# Fitting an antibody to an acidic patch

The surface this antibody Fv covers on the histidine triad nucleotide-binding protein of Entamoeba histolytica is a stretch of loops and helices rich in glutamate, with a small hydrophobic spot alongside.

Target sequence: MADSCIFCKIAQKQIPSTIVYEDDEIFAFKDINPIAPIHILVIPKQHIASLNEITEENEAFIGKVLYKVSLIGKKECPEGYRVVNNIGEDAGQTVKHIHFHILGGKKLAWDKL

Starting antibody: VH: QVQLQESGPGLVKPSETLSLTCTVSGFPVGSGNWHWVRQAPGKGLEWLGVILRSGNTYYNTPFTSRLTISVDTSKNQFSLKLSSVTAADTAVYYCARFRTKTGTHWGQGTLVTVSS VL: EIVLTQSPDFQSVTPKEKVTITCRASQSVNKLLHWYQQKPDQSPKLLIKHATTLESGIPSRFSGSGSGTDFTLTINSLEAEDAATYYCQQGFSVRSTFGQGTKLEIK

Structure prediction before any mutation:
Amino acid sequence: MADSCIFCKIAQKQIPSTIVYEDDEIFAFKDINPIAPIHILVIPKQHIASLNEITEENEAFIGKVLYKVSLIGKKECPEGYRVVNNIGEDAGQTVKHIHFHILGGKKLAWDKL
Amino acid sequence: QVQLQESGPGLVKPSETLSLTCTVSGFPVGSGNWHWVRQAPGKGLEWLGVILRSGNTYYNTPFTSRLTISVDTSKNQFSLKLSSVTAADTAVYYCARFRTKTGTHWGQGTLVTVSS
Amino acid sequence: EIVLTQSPDFQSVTPKEKVTITCRASQSVNKLLHWYQQKPDQSPKLLIKHATTLESGIPSRFSGSGSGTDFTLTINSLEAEDAATYYCQQGFSVRSTFGQGTKLEIK
């Protein structure tokens, strides 16, 4: 059960969000504290805590999620975008539900990593 | 070609640690994801946990404080330790590999009885 | 945790009848739902993988259907040797789970 997960609640529309895209498998919404002119979070509706939980058995599913990230990224940021996925405390992951950041709408500095 | 065989004591005293080993034949233990499943007499299958080839472990929630799964690549084995056992831990214990592309593999199962 | 709920828990059936067992997942598991048969004192035996794919060596009277959350195992023309307990299993999550089981007995 992922009843305490804020991203599960957002995907189930129990918590309001600005929806960018939704289908049966994924939910995409705007970050409330954007760090770029375009800052979108793309999540699977299925609760998977991080990439560390991906195995050979479910790898095709994460491929589907990344494909949808690419469609959203191209549509929202036709001049280019950055995709970020943070895993673990050192990478700044605070919500234990896989989410891909799409960042764009301006030139993004490479040296800020 | 992959074969799994459980081994370990069939009788464990309450409050002690249940310790089982699964010997893997025909496949390197370090290259797979390995599961433990148990079945209490007359009951259904209960998944206990998995160790991934990355070394990451995931346990069924009721067992997170008591269960350890580990791998020994030198012996081509993986193991289960369940601490502080009670009579409720009496079950047939299976080791398993759930790789649907190449098929699933189960050990024959070993009965462990928790009794004084 | 992904909960799998099977229906029925138990069914007494006449040979040659069609038997349907359902498995409902608490959240989508795509097609990563598998069916096992278990006879007394034996390890579980895989029947159907990926919801619909018959495992090698399994009689064609067994079939599976479904995707997402609702899955069905069908035995067309039940035989006496099919008396067993049947389990669904999801392999989508790293934390795999089993349904509670469905016991079939012959009348």

Every structure here is predicted, and every change in binding is a computer model's estimate, not a measurement. Numbering runs sequentially along each chain. Antibody residues are marked heavy or light, and unmarked residues belong to the target.

At the start, heavy Arg53, heavy Arg99 and light Arg95 form salt bridges with Glu56, Glu57 and Glu53, respectively. Each mutant is built on and compared with the current lead, initially this antibody.

## Heavy S31G, N56T and Y58H

Q: What do these CDR-H1 and CDR-H2 mutations do?

A: Predicted affinity falls sharply, and no reliable pose emerges. Heavy Tyr58 normally hydrogen-bonds to the Asn52 backbone and rests against Glu53, while the other two positions make little or no contact. Losing the tyrosine is the likeliest cause.

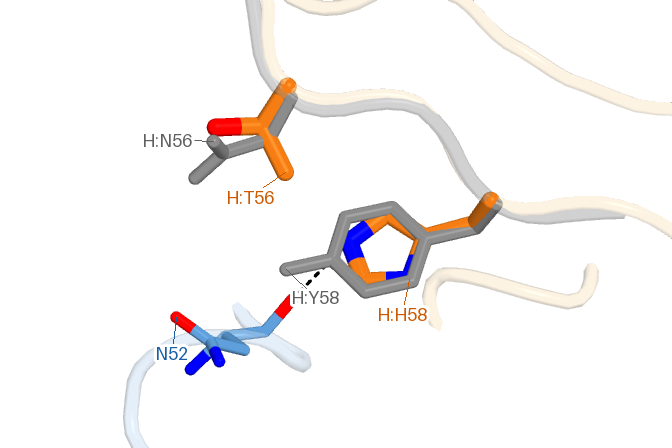
Heavy Y58H and N56T near Asn52, with the old binder overlaid on the new pose, old side chains gray, new ones orange and target residues blue. Here and below, any dashes link polar atoms that lie close in one sampled model; a bond that most other predictions lack is treated as absent in the text.

## Heavy L52H and R53N, light F92Y and V94N

Q: How does changing CDR-H2 and CDR-L3 together fare?

A: Predicted affinity drops steeply. Heavy Arg53's charge disappears, and polar groups arrive where light Phe92 meets Gln46, Ile48 and Phe61 and light Val94 meets Glu53. The new pose is uncertain, and no single mutation can be blamed.

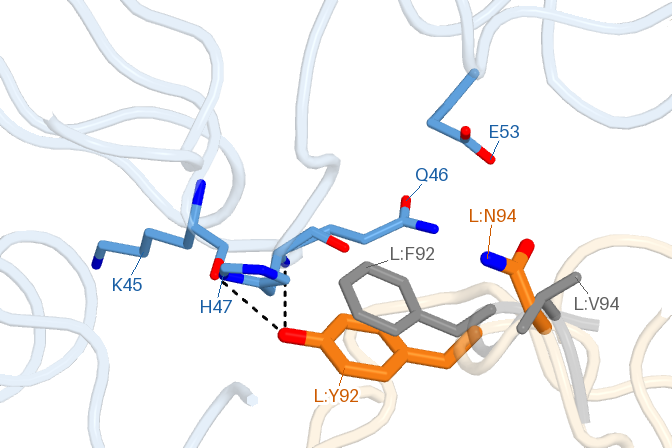
Light F92Y and V94N in overlay, with Lys45, Gln46, His47 and Glu53.

## Heavy R53T and Y58R, light N30A and R95Y

Q: What if two arginines leave and another arrives?

A: A large fall in predicted affinity follows, without a dependable pose. Removing the partners of Glu56 and Glu53 plausibly hurts, as may replacing heavy Tyr58. Light Asn30 only grazes Glu25 and Phe61 beforehand.

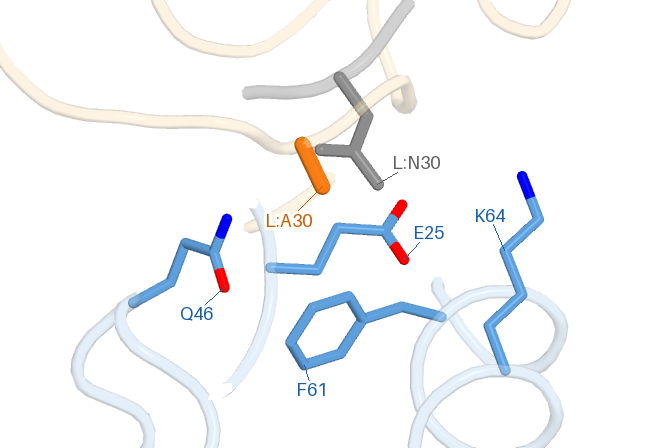
Light N30A with Glu25, Gln46, Phe61 and Lys64.

## Heavy F98L

Q: Does swapping this CDR-H3 ring for leucine matter?

A: Predicted affinity holds steady, so the current lead stays. Either side chain merely brushes Glu57. Nearby, heavy Arg99 switches from Glu57 to Glu56, heavy Arg53 loses its bridge and heavy Lys101 pairs with Glu59, shifts that may cancel out.

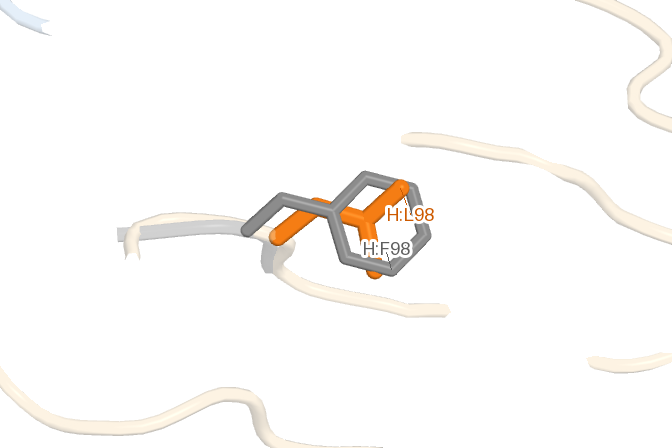
Heavy F98L, with no target residue close enough to draw.

## Heavy N33R

Q: What happens with an arginine in CDR-H1?

A: Predicted affinity plunges, and the antibody cannot be placed with confidence. The asparagine lightly touches Thr55 and Glu56. Arginine may be too bulky here, however suitable its charge looks.

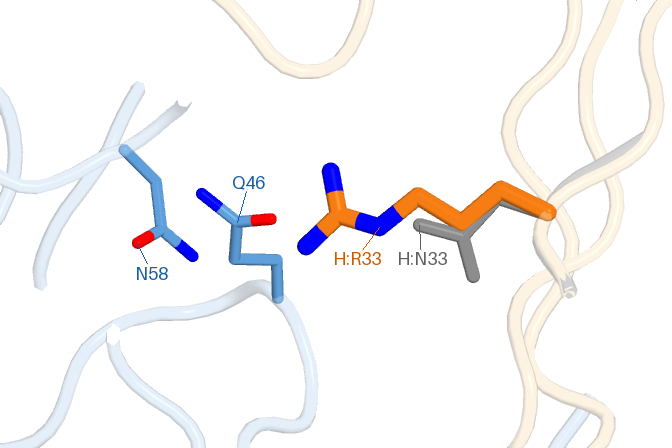
Heavy N33R in overlay, with Gln46 and Asn58.

## Heavy R99S

Q: And if a CDR-H3 arginine becomes serine?

A: Predicted affinity rises slightly, making this the current lead. The arginine's packing and salt bridge with Glu57 give way to a serine hydrogen bond with Glu56. Heavy Thr100 settles against Glu57, though heavy Arg53 loses its bridge. The smaller residue may let the loop fit better.

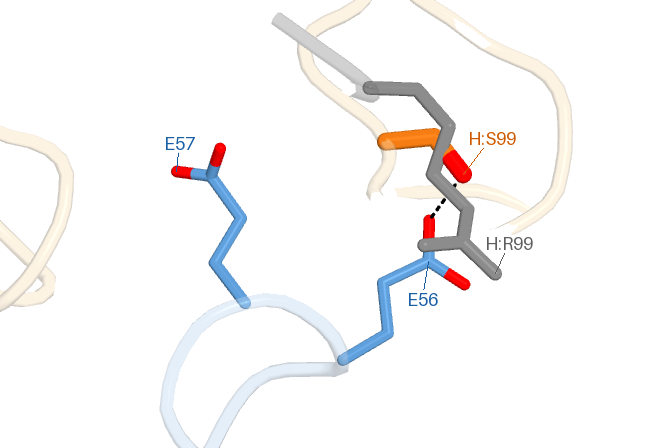
Heavy R99S with Glu56 and Glu57.

## Heavy L52Q, light G91V and F92T

Q: What comes of glutamine in CDR-H2 and two branched residues in CDR-L3?

A: Predicted affinity falls a long way, leaving the pose unresolved. Heavy Leu52 and light Gly91 have only marginal contacts to lose, so suspicion rests on removing light Phe92's ring from the hydrophobic spot.

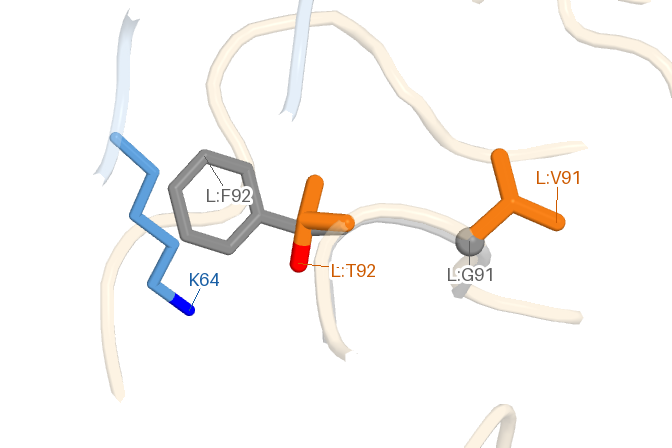
Light F92T and G91V in overlay, with Lys64.

## Heavy L52S and Y58S, light N30L and F92M

Q: How do two heavy serines combine with two nonpolar light residues?

A: The mutant loses much predicted affinity and has no trustworthy pose. Serine cannot match heavy Tyr58's reach to Asn52, and methionine lacks light Phe92's flat face against Phe61. Either loss could contribute.

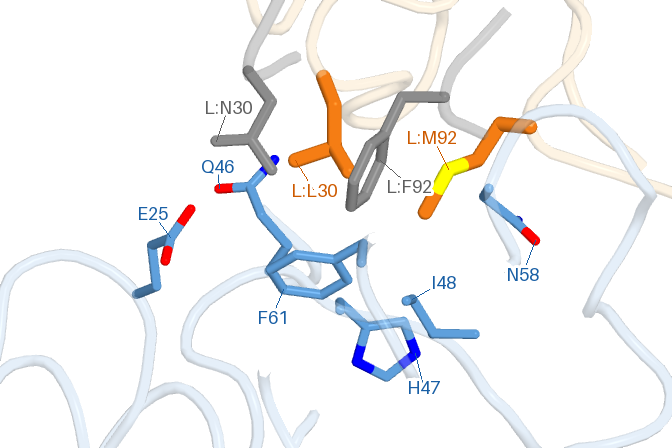
Light F92M and N30L with Glu25, Gln46, Ile48, Asn58 and Phe61.

## Heavy N33V

Q: What does valine do at this CDR-H1 position?

A: Predicted affinity is about the same, and valine is not kept. It lies against Glu56 and hydrogen-bonds to it through its own backbone, while heavy Arg53 bridges to Glu56 and Glu59. Perhaps offsetting this, heavy Thr100 leaves Glu57 and light Arg95 loses its bridge to Glu53.

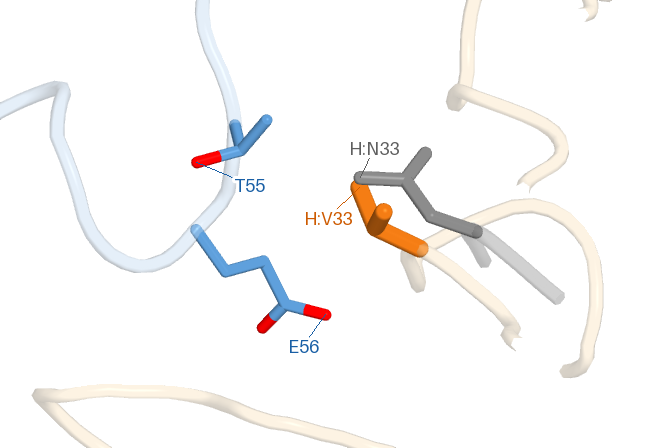
Heavy N33V with Thr55 and Glu56.

## Heavy Y58H and F98L, light V94L

Q: What follows from a histidine and two leucines?

A: Predicted affinity sinks far below the current lead's, with no convincing pose. Heavy F98L alone is neutral in the starting antibody, which points toward losing heavy Tyr58 or enlarging light Val94 against Glu53 and Thr55.

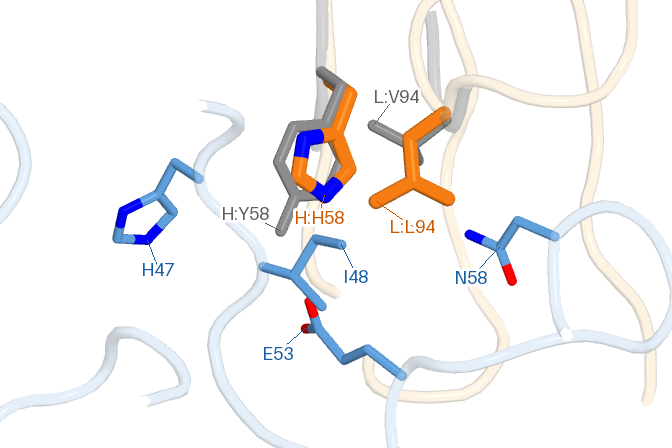
Light V94L and heavy Y58H in overlay, with His47, Ile48, Glu53 and Asn58.

## Light F92T

Q: What does this CDR-L3 mutation do alone?

A: It sharply lowers predicted affinity and leaves the pose in doubt. Phenylalanine covers Gln46, Ile48 and Phe61 while its backbone hydrogen-bonds to Asn58. Threonine is probably too small and polar to cover the same surface.

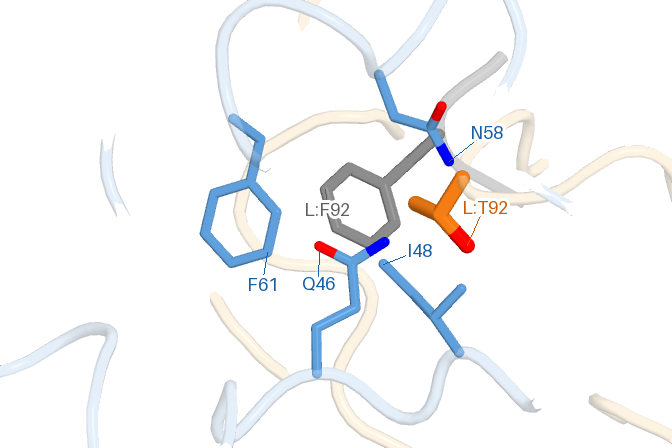
Light F92T with Gln46, Ile48, Asn58 and Phe61.

## Heavy N33D and T102R, light G91S

Q: How do two new charges and a serine fare?

A: Predicted affinity rises, and all three mutations enter the current lead. Light Ser91 adds a hydroxyl and hydrogen-bonds to Glu57, which glycine hardly reaches. Heavy Thr100 bonds to Glu57 too. Heavy Asp33 makes hydrogen bonds with Glu56 despite their like charges, while heavy Arg102, in CDR-H3, only skims that glutamate. The credit cannot be divided among them.

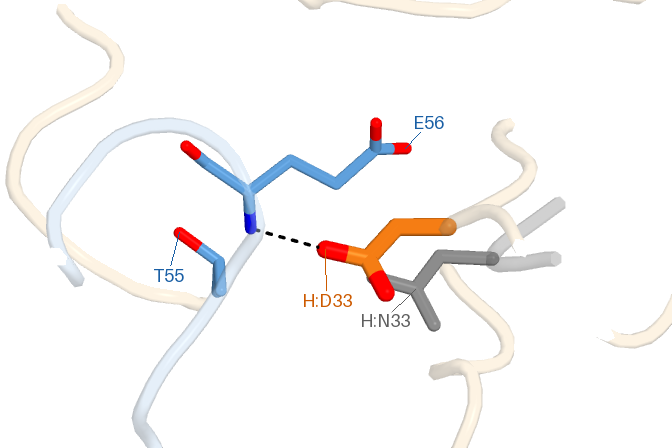
Heavy N33D with Thr55 and Glu56.

## Heavy D33H and Y58H, light N30F and V94L

Q: What if four loops change at once?

A: Predicted affinity tumbles, and no pose is secure. The replaced residues supply hydrogen bonds to Glu56, Asn52 and Glu25, plus packing against Glu53 and Thr55, so several losses may add up.

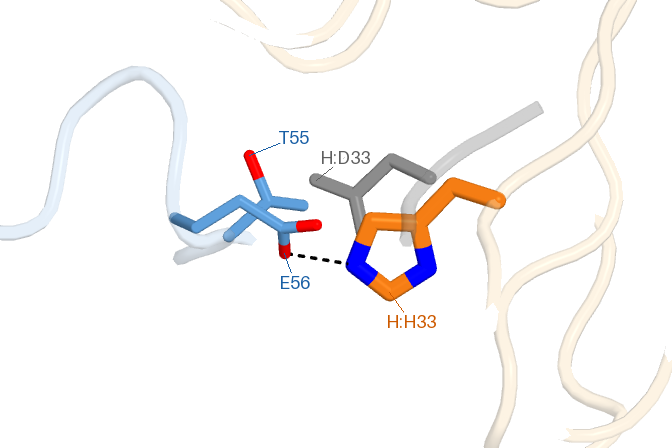
Heavy D33H with Thr55 and Glu56.

## Heavy P28S, G30S and F98L, light N30H

Q: What about two CDR-H1 serines, a CDR-H3 leucine and a CDR-L1 histidine?

A: Predicted affinity climbs, and this mutant becomes the current lead. Light His30 keeps asparagine's hydrogen bond to Glu25, adds one to Gln46 and lays its ring against Glu25 and Phe61. The three heavy positions make little or no contact. Elsewhere, heavy Arg53 bridges to Glu56 and heavy Lys101 to Glu59, while heavy Asp33 loses both its hydrogen bonds and its like-charge encounter with Glu56. The histidine is a plausible contributor, but it is not tested alone.

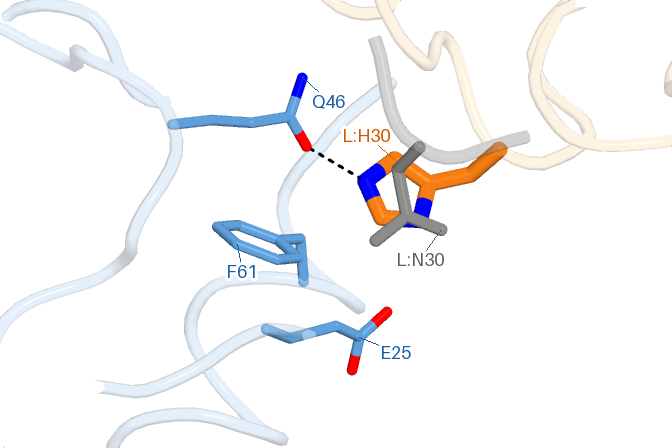
Light N30H with Glu25, Gln46 and Phe61.

## Heavy R102N

Q: Does removing this CDR-H3 charge make a difference?

A: Predicted affinity barely moves, and arginine stays. Its packing and salt bridge with Glu56 become an asparagine hydrogen bond, and heavy Ser99 also bonds to Glu56. Neutral donors apparently serve about as well here.

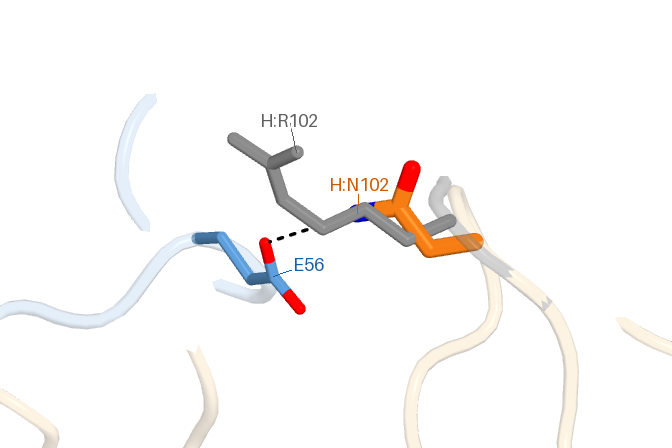
Heavy R102N with Glu56.

## Heavy L52S

Q: What if this CDR-H2 leucine shrinks to serine?

A: Predicted affinity stays level, and the current lead stands. Leucine's contact with Thr55 vanishes, while light Phe92 gains packing against Asn58. The leucine contact seems dispensable.

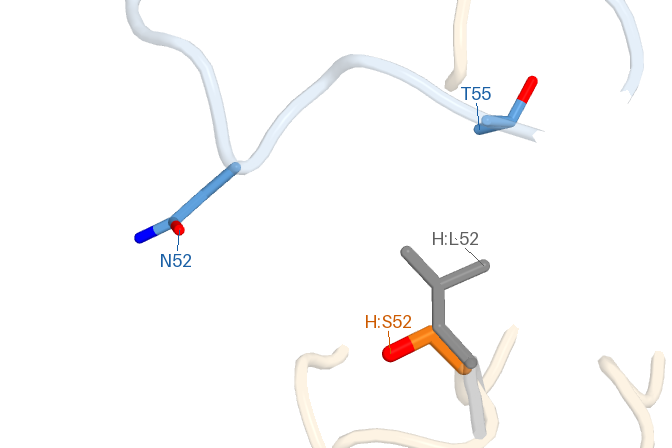
Heavy L52S with Asn52 and Thr55.

## Light S91R

Q: How does arginine compare with serine in CDR-L3?

A: Predicted affinity probably falls, so serine remains. Arginine still lies against Glu57, but loses the hydrogen bond without forming a salt bridge. Heavy Asp33 also comes close to the like-charged Glu56. A short donor may fit better.

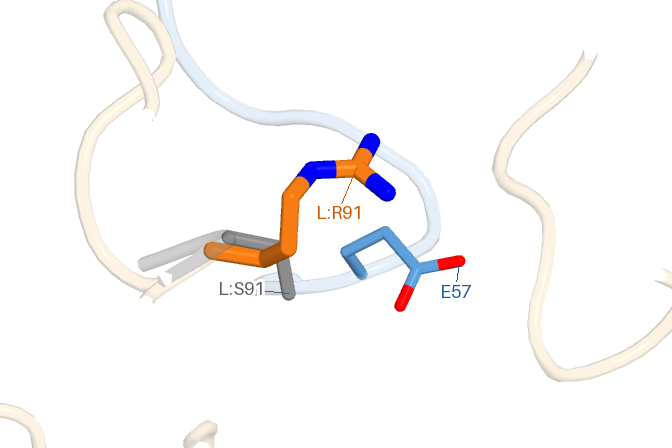
Light S91R with Glu57.

## The final design and what the target wants

The best design carries heavy P28S, G30S, N33D, F98L, R99S and T102R, with light N30H and G91S. Its predicted affinity is far above the starting antibody's, and its interface is modelled with confidence.

Final antibody: VH: QVQLQESGPGLVKPSETLSLTCTVSGFSVSSGDWHWVRQAPGKGLEWLGVILRSGNTYYNTPFTSRLTISVDTSKNQFSLKLSSVTAADTAVYYCARLSTKRGTHWGQGTLVTVSS VL: EIVLTQSPDFQSVTPKEKVTITCRASQSVHKLLHWYQQKPDQSPKLLIKHATTLESGIPSRFSGSGSGTDFTLTINSLEAEDAATYYCQQSFSVRSTFGQGTKLEIK

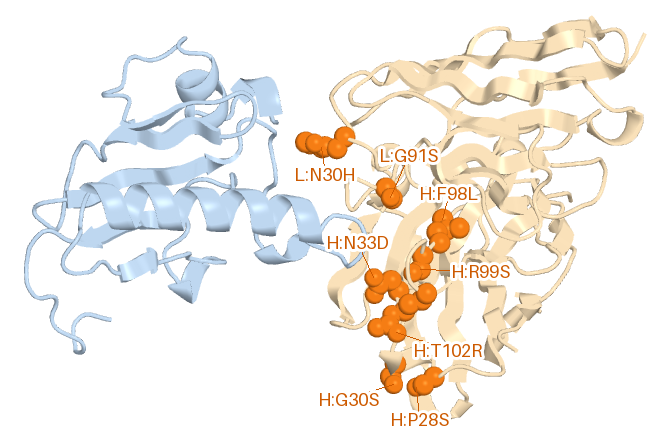
The whole final complex, with the target pale blue, the binder pale orange and the changed side chains as orange spheres.

The predictions most clearly favor phenylalanine at light 92, against Gln46 and Phe61. They also support heavy Tyr58 beside Asn52 and Glu53, compact light Val94 against Thr55, and a hydrogen-bonding ring at light 30, though that evidence comes from combined mutations.

For the glutamates, they favor short hydroxyl side chains at light 91 and heavy 100 around Glu57, a small residue at heavy 99, and a donor, charged or neutral, at heavy 102. Heavy Arg53, heavy Lys101 and light Arg95 supply salt bridges to Glu56, Glu59 and Glu53, while heavy 52 and 98 tolerate some change.

The predictions discourage replacing the contacting aromatics, or adding arginine at heavy 33 and probably at light 91. Even on this acidic surface, a well-placed hydrogen bond can serve better than another positive charge.